Designing a nanobody against an enamine/imine deaminase

An asparagine in a loop of the target, an enamine/imine deaminase from Betaproteobacteria, is the meeting point of this site: the starting nanobody reaches it from its framework and from each of its binding loops, the CDRs. Nearby, a helix offers a cysteine and a histidine among glutamates and arginines. All structures and binding effects here are computed estimates that await testing by experiment.

Target sequence: MSISTSGPVTRHHVGARLSEIAIHHGTVYLAGQIPENSPGADMRVQTEEVLCHVERLLNEAGSSKAHILMCQIFIREAQDIAAMNAVWDAWIVPGHTPPRATVIAPAINPDYRIEVIVTAAQIAAD

Starting nanobody: QVQLVESGGGLVQAGGSLRLSCAASGYTVSDYDHGWYRQAPGKERELVAGIVLGSDSAYYADSVKGRFTISRDNAKNTVYLQMNSLKPEDTAVYYCAARKRRQRGLAYWGQGTQVTVSS

This is the structural model for those sequences.
């Protein structure tokens, strides 16, 4: 790995419109994670899927859910916040809870109740 | 040519078990998200269980959590659904699907396998 003041950007899963992961100077940026496999499911199922995606991508990028720097959550309906929080509370690492913001936003796809955006720090190498 | 072929369905008494298999060809199963879905007569297709690419992490519909287990065997290029403690309400056609992330509307589906649970 080379070190420079501007450093190269590493990307994973580069698509035509977006990359799933971008890494720069040890910071990991994930594309917004959506419940593509559980459309129309309730908030518990959709949140579990989305957090599975987050955890998988962070691990691929040399990070973990204990190293999240910021988490932005968009939910479609306010009544879903309790179900989302129940899954979140079971998923987070005690003592390593990330900064989080949750807001209501209309979904372009009405079958999705949630989208999650994460930035994280890579785990330091020895 | 991507193909998904389900097998293992059939008639079983309530309380019984079945194991569904989804044999994949034309792609590597570890590169895709997979799910099992079901459709009962007069109902919309619903997620039963999902597994994310490159991971053993899985998620389940409330109606099957604790009874069904999704798994993947990369060496056999096959996805499984172990169904235990079956109930009559589990009667449906079960479909295996594979999805490459971010290719909305692009999912590959098997032809389905019937599961019938008698009381």
């Amino acid at each position: 790995m080379s070190i420079s003041t501007s450093g190269p950007v590493t990307r994973h899963h580069v698509g035509a419109r977006l990359s799933e992961i971008a890494i720069h100077h040890g910071t990991v940026y994930l594309a917004g994670q959506i419940p593509e496999n559980s459309p129309g499911a309730d908030m518990r199922v959709q949140t579990e899927e989305v957090l599975c995606h987050v955890e998988r991508l962070l691990n691929e990028a040399g990070s973990s859910k204990a190293h999240i720097l910021m988490c932005q959550i968009f939910i479609r309906e306010a009544q879903d916040i309790a179900a989302m929080n129940a899954v979140w509370d079971a998923w987070i690492v005690p003592g390593h809870t990330p900064p989080r913001a949750t807001v209501i936003a209309p979904a372009i796809n009405p079958d999705y109740r949630i989208e999650v955006i994460v930035t994280a720090a890579q785990i330091a190498a020895d | 040519q991507v193909q998904l072929v389900e097998s293992g369905g059939g008639l079983v008494q309530a309380g019984g078990s079945l194991r569904l298999s989804c044999a994949a060809s034309g792609y590597t199963v570890s590169d895709y998200d997979h799910g099992w879905y079901r459709q009962a007569p007069g109902k919309e297709r619903e997620l039963v269980a999902g597994i994310v690419l490159g991971s053993d992490s899985a998620y389940y519909a409330d109606s099957v959590k604790g009874r069904f287990t999704i798994s993947r065997d990369n060496a056999k290029n096959t996805v499984y659904l172990q169904m235990n403690s079956l109930k009559p309400e589990d009667t449906a056609v079960y479909y295996c699907a594979a999805r490459k992330r971010r290719q909305r509307g692009l999912a590959y589906w098997g032809q389905g396998t019937q599961v019938t649970v008698s009381s």

Residues are numbered sequentially along each chain, not by an antibody scheme, so the target's asparagine is Asn37 and its helical face runs from Arg44 to Leu57. Each step makes a mutation in the incumbent, the best binder so far, and is compared with it.

Step 1. Mutating Tyr59 to Gln in the binder's CDR2 is predicted to be severely damaging. The tyrosine hydrogen-bonds to target Asn37 and lies against that residue, Glu48 and Glu49, spanning loop and helix. With glutamine, the nanobody cannot be placed reliably. Glutamine can still form hydrogen bonds, so the likelier loss is the broad, flat surface of the ring.

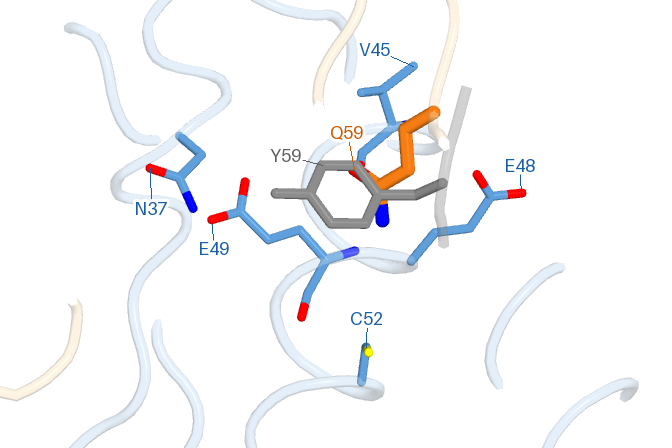
Binder Tyr59 to Gln, with the old side chain in gray, the new one in orange, and target residues including Asn37, Glu48 and Glu49 in blue. Throughout, dashed lines are the polar contacts of just the one model drawn; the text goes by what most predictions agree on, which may be fewer bonds.

Step 2. With Tyr59 to Trp, predicted affinity decreases sharply. No dependable model of the complex emerges, so there are no new contacts to compare. Tryptophan is aromatic too, but its double ring may be too bulky for the space between target Asn37 and the helix.

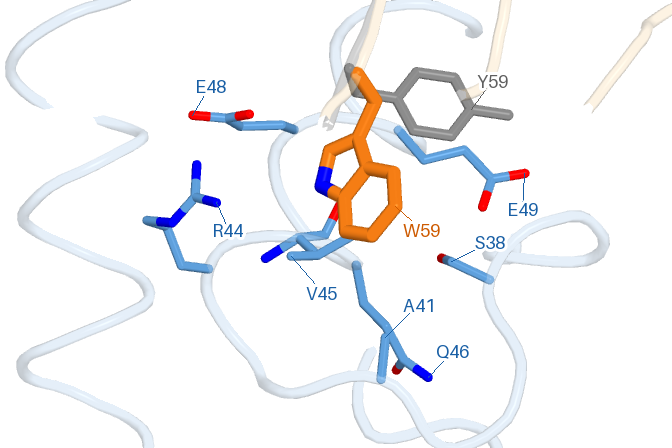
Tyr59 to Trp, laid onto the incumbent's pose, near target Arg44, Glu48 and Glu49.

Step 3. Arg101 to His, in CDR3, is predicted to be tolerated. The arginine forms a salt bridge with target Glu20 and hydrogen bonds with Gln33 and His53. Histidine gives up the salt bridge and the bond to His53, but still bonds to Gln33 and rests against His53 and now Glu36. Some contacts from CDR1 and CDR2 also lapse. What it keeps and gains apparently offsets the losses, but a tie leaves the incumbent in place.

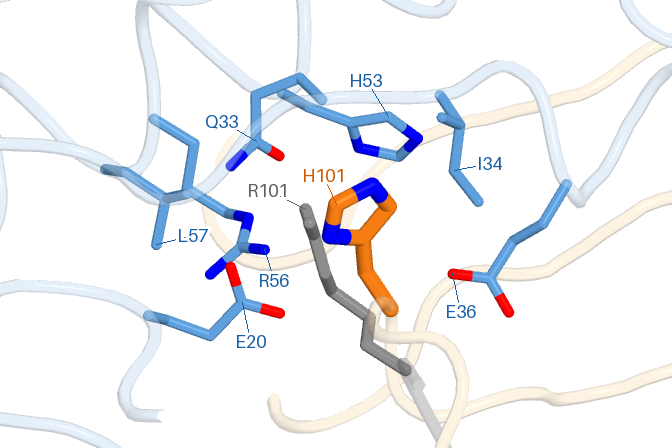
Arg101 to His among target Glu20, Gln33, Glu36 and His53.

Step 4. Changing Arg101 to Asn decreases predicted affinity. The short amide loses the arginine's links to target Glu20, Gln33 and His53 and merely grazes His13, while binder Asp33, Val52 and Ser57 each lose some packing. Together with the histidine result, this suggests that the position needs to stay engaged with Gln33 and His53.

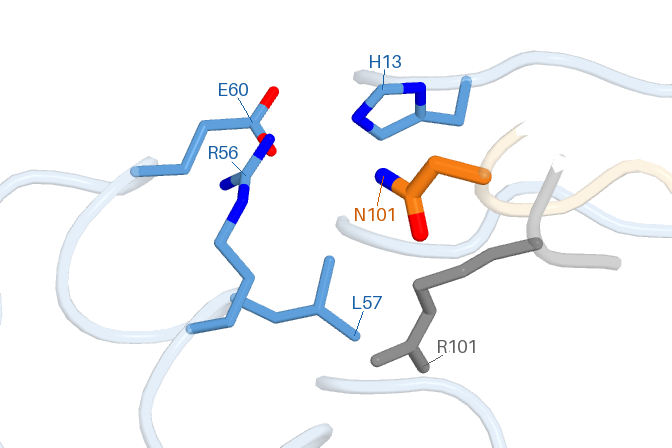
Arg101 to Asn, with the old binder laid onto the new pose, near target His13, Arg56 and Leu57.

Step 5. Tyr59 to His is predicted to be highly damaging. The tyrosine's contacts with target Asn37, Glu48 and Glu49 give way to a complex too uncertain to interpret. Histidine retains a flat ring, but a smaller and more polar one, which probably covers this patch poorly.

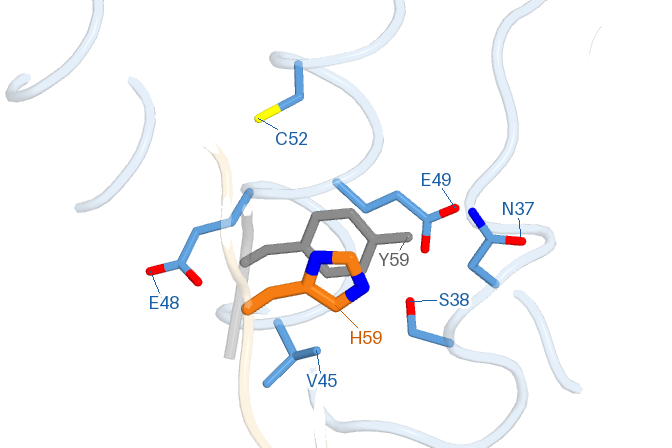
Tyr59 to His beside target Asn37, Glu48, Glu49 and Cys52.

Step 6. Mutating Arg102 to Pro in CDR3 leaves predicted affinity about the same. The arginine makes a salt bridge with target Glu20, hydrogen-bonds to the backbone of Gly32, and uses its own backbone to bond to Glu36. Proline makes none of these bonds, but keeps contact with target Leu18 and Glu20 and extends it to His13, Val14 and Gly15. Elsewhere, binder Asp33 lets go of target Asn37, while binder Tyr37 and Arg101 gain packing. Shape fit seems to substitute for polar bonds, with no net benefit, so Arg102 stays.

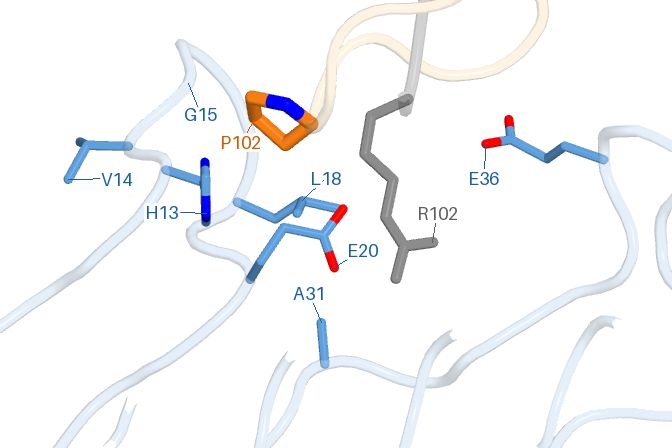
Arg102 to Pro with target His13, Val14, Gly15, Leu18 and Glu20.

Step 7. Tyr59 to Ser brings a large decrease in predicted affinity, and the nanobody finds no convincing position on the target. Serine has a hydroxyl, as tyrosine does, but holds it close to the backbone, presumably leaving the space between target Asn37 and the helix unfilled.

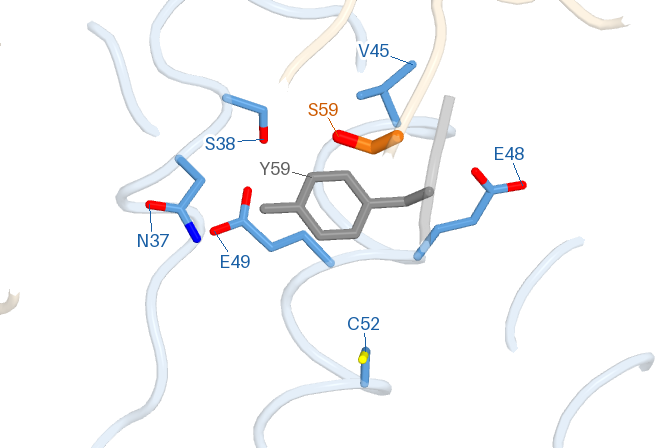
Tyr59 to Ser near target Asn37, Val45, Glu48 and Glu49.

Step 8. For Tyr59 to Pro, the predicted effect is strongly damaging, and the modelled arrangement is unreliable. Proline's compact ring is unlikely to reach the target surface that tyrosine covers. It also removes a backbone hydrogen-bond donor, which could disturb the nanobody's own strand.

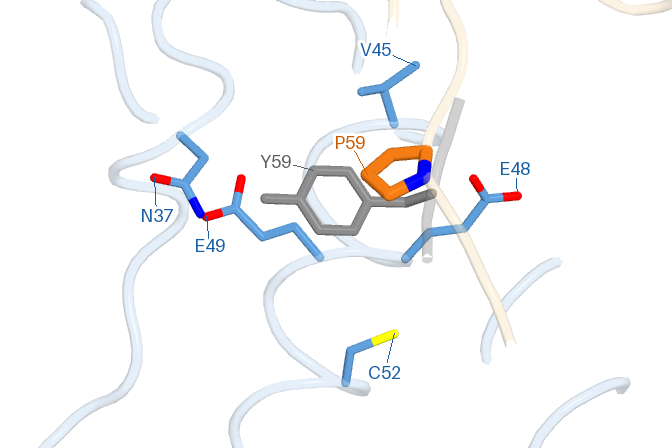
Tyr59 to Pro facing target Asn37, Glu48, Glu49 and Cys52.

Step 9. When the mutation is Asp33 to Trp, in CDR1, predicted affinity decreases steeply. The aspartate sits against target Asn37 and hydrogen-bonds to it, whereas the variant yields no trustworthy complex. A plausible reading is that the large indole crowds a spot where several binder side chains already converge.

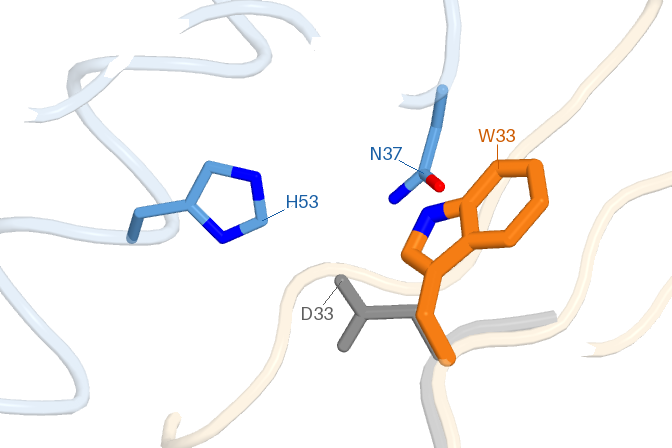
Asp33 to Trp, laid onto the incumbent's pose, with target Asn37 and His53.

Step 10. Gly54 to Asp, in CDR2, is predicted to be damaging. The glycine only brushes target Arg56, and the aspartate forms a salt bridge with it, while binder Asp33 loses its packing against target Asn37. The new charge pair does not explain the decline. Perhaps the loop needs glycine's backbone freedom, and an exposed salt bridge often gains little because water already satisfies both partners.

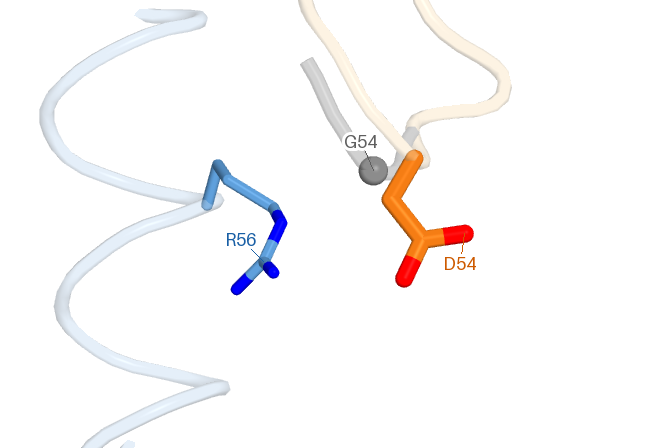
Gly54 to Asp next to target Arg56.

Step 11. Changing Tyr59 to Asp greatly decreases predicted affinity and leaves the binding geometry unresolved. Besides removing the ring, aspartate would bring a negative charge toward target Glu48 and Glu49, so repulsion may compound the lost packing. The starting design remains the incumbent.

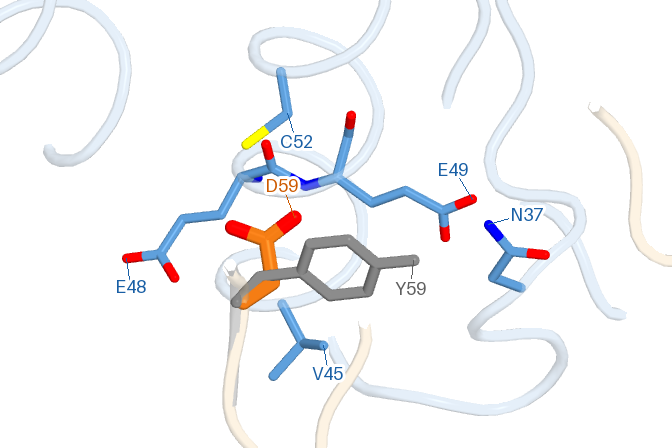
Tyr59 to Asp, laid onto the incumbent's pose, near target Asn37, Glu48 and Glu49.

Step 12. Tyr59 to Phe is predicted to be advantageous, and this variant becomes the incumbent. The hydrogen bond to target Asn37 goes with the hydroxyl, yet the ring still lies against Asn37, Glu48 and Glu49 and now meets Cys52. The gain comes even though binder Asp33 now sits near the like charge of target Glu49. Across the substitutions at this position, the best inference is that a six-membered aromatic ring supplies the fit and the hydroxyl is dispensable. Even glutamates have nonpolar stems on which a ring can rest.

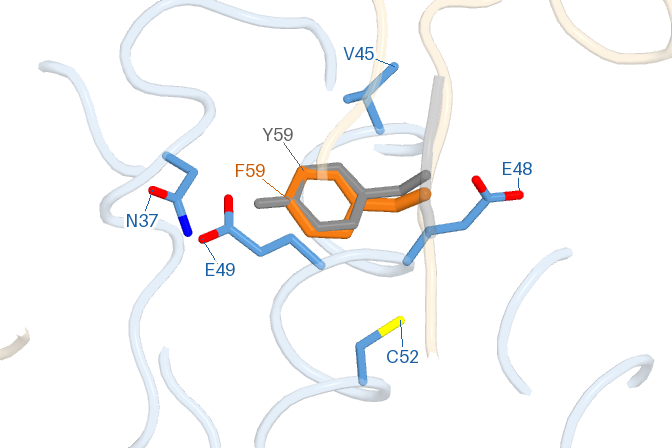
Tyr59 to Phe with target Asn37, Glu48, Glu49 and Cys52.

Step 13. Asp33 to Thr, made in the Phe59 incumbent, decreases predicted affinity. Threonine removes the negative charge near target Glu49, but loses the hydrogen bond to Asn37 and makes only glancing contact with Asn37 and His53. Binder Arg99 also loses its bond to the backbone of target Glu36. This polar network appears to be worth more than the relief from repulsion.

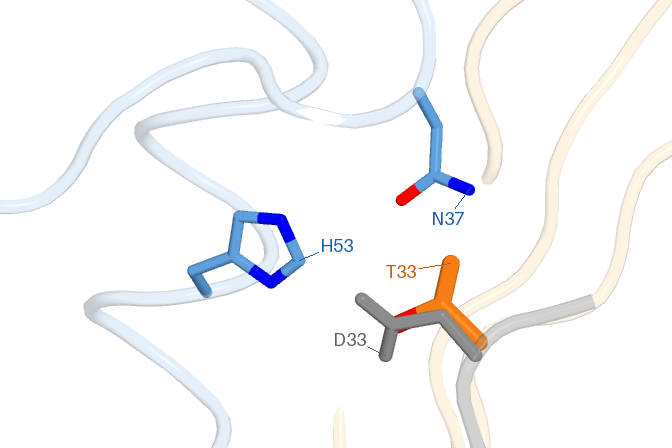
Asp33 to Thr beside target Asn37 and His53.

Step 14. In CDR2, Ser55 to Thr is predicted to be tolerated, with no clear gain. Both side chains lean on target Arg56, and the extra methyl group finds no new partner, which fits the neutral result. The incumbent keeps Ser55.

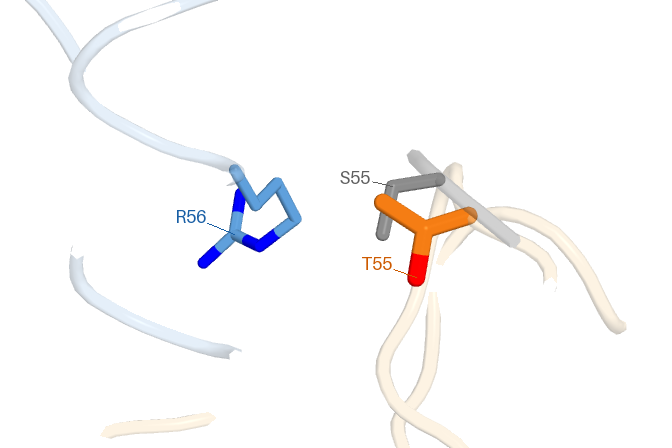
Ser55 to Thr alongside target Arg56.

Step 15. With Leu53 to Arg, also in CDR2, predicted affinity increases, and the mutation is carried forward with Phe59. Either residue rests against target Arg56 and hydrogen-bonds to it through the binder's backbone. The evident difference is a positive charge close to another positive charge, so these contacts do not account for the improvement.

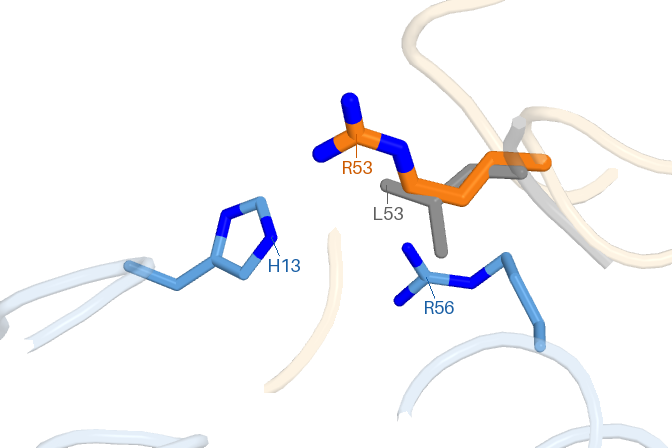
Leu53 to Arg near target His13 and Arg56.

Step 16. Mutating Ser57 to Leu in CDR2 is predicted to be advantageous, so Leu57 joins Arg53 and Phe59 in the incumbent. Serine touches only target Cys52, while leucine spreads across Cys52, Glu55 and Arg56. The larger hydrophobic side chain probably buries more of the helix, covering the cysteine and the carbon stems of its charged neighbours.

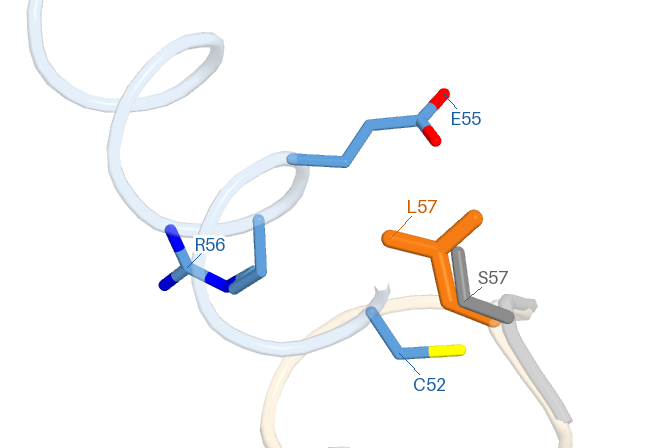
Ser57 to Leu against target Cys52, Glu55 and Arg56.

Step 17. Arg102 to Gln, in CDR3, is predicted to be damaging and is not kept. The backbone hydrogen bond to target Glu36 survives, but the salt bridge and packing with Glu20 disappear, as does the bond to Gly32. Binder Arg53 picks up a salt bridge to Glu20, and binder Tyr37 settles against target Asn37, without making up the difference. Unlike proline in the starting design, glutamine seems to give up arginine's interactions with no packing of its own in exchange.

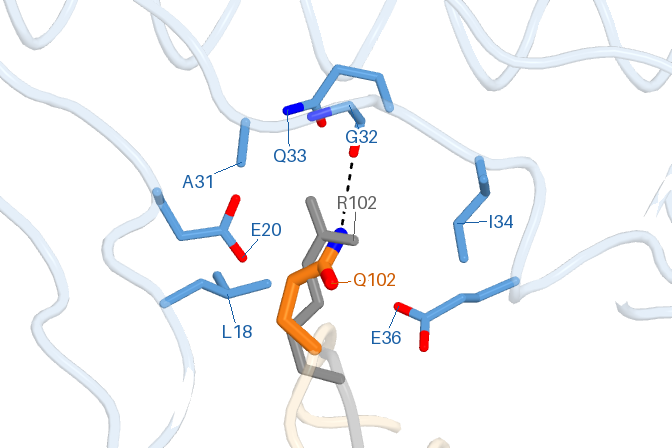
Arg102 to Gln among target Leu18, Glu20, Gly32 and Glu36.

The best design overall is the incumbent from step 16, combining Tyr59 to Phe, Leu53 to Arg and Ser57 to Leu, all in CDR2. Its predicted affinity is far higher than that of the starting nanobody, and its interface is modelled with confidence.

Final nanobody: QVQLVESGGGLVQAGGSLRLSCAASGYTVSDYDHGWYRQAPGKERELVAGIVRGSDLAFYADSVKGRFTISRDNAKNTVYLQMNSLKPEDTAVYYCAARKRRQRGLAYWGQGTQVTVSS

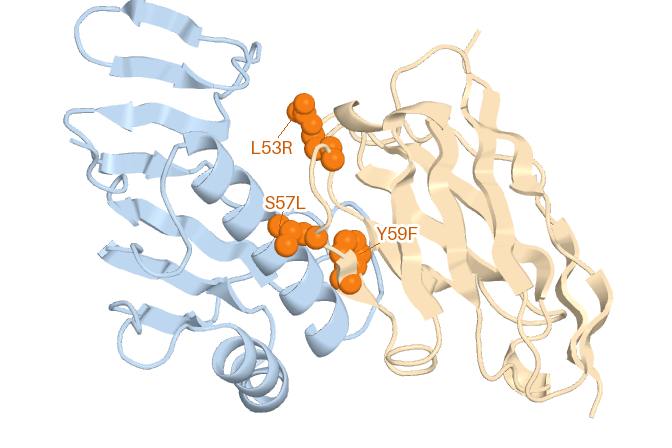
The whole final complex, with the target in pale blue, the binder in pale orange, and binder Arg53, Leu57 and Phe59 as orange spheres.

For this target, the predictions favor a CDR2 that fits closely along the helix. Binder position 59 needs a six-membered aromatic ring, preferably phenylalanine, against target Asn37, Glu48 and Glu49. Leucine at 57 extends the covered surface over target Cys52, Glu55 and Arg56. Arginine is preferred to leucine at 53; in the final model it hydrogen-bonds to target His13, although that bond is absent when the mutation first appears and cannot safely be credited with the gain. Position 55 accepts serine or threonine.

Around that core, the predictions favor preserving the polar contacts. Binder Asp33 holds target Asn37, and binder Arg99 bonds to the backbone of target Glu36. Position 101 needs a side chain that reaches target Gln33 and His53, as arginine and histidine do. Position 102 needs to engage the region around target Glu20, through either arginine's charge or proline's shape. In the framework, binder Asp62 and Lys65 form salt bridges with target Arg44 and Glu48 respectively, though these positions, like Arg99, are untested by mutation.

The changes to avoid, by these predictions, are smaller, more polar or bulkier replacements for the ring at 59, tryptophan or threonine at 33, aspartate in place of Gly54, and the shorter amides asparagine at 101 and glutamine at 102.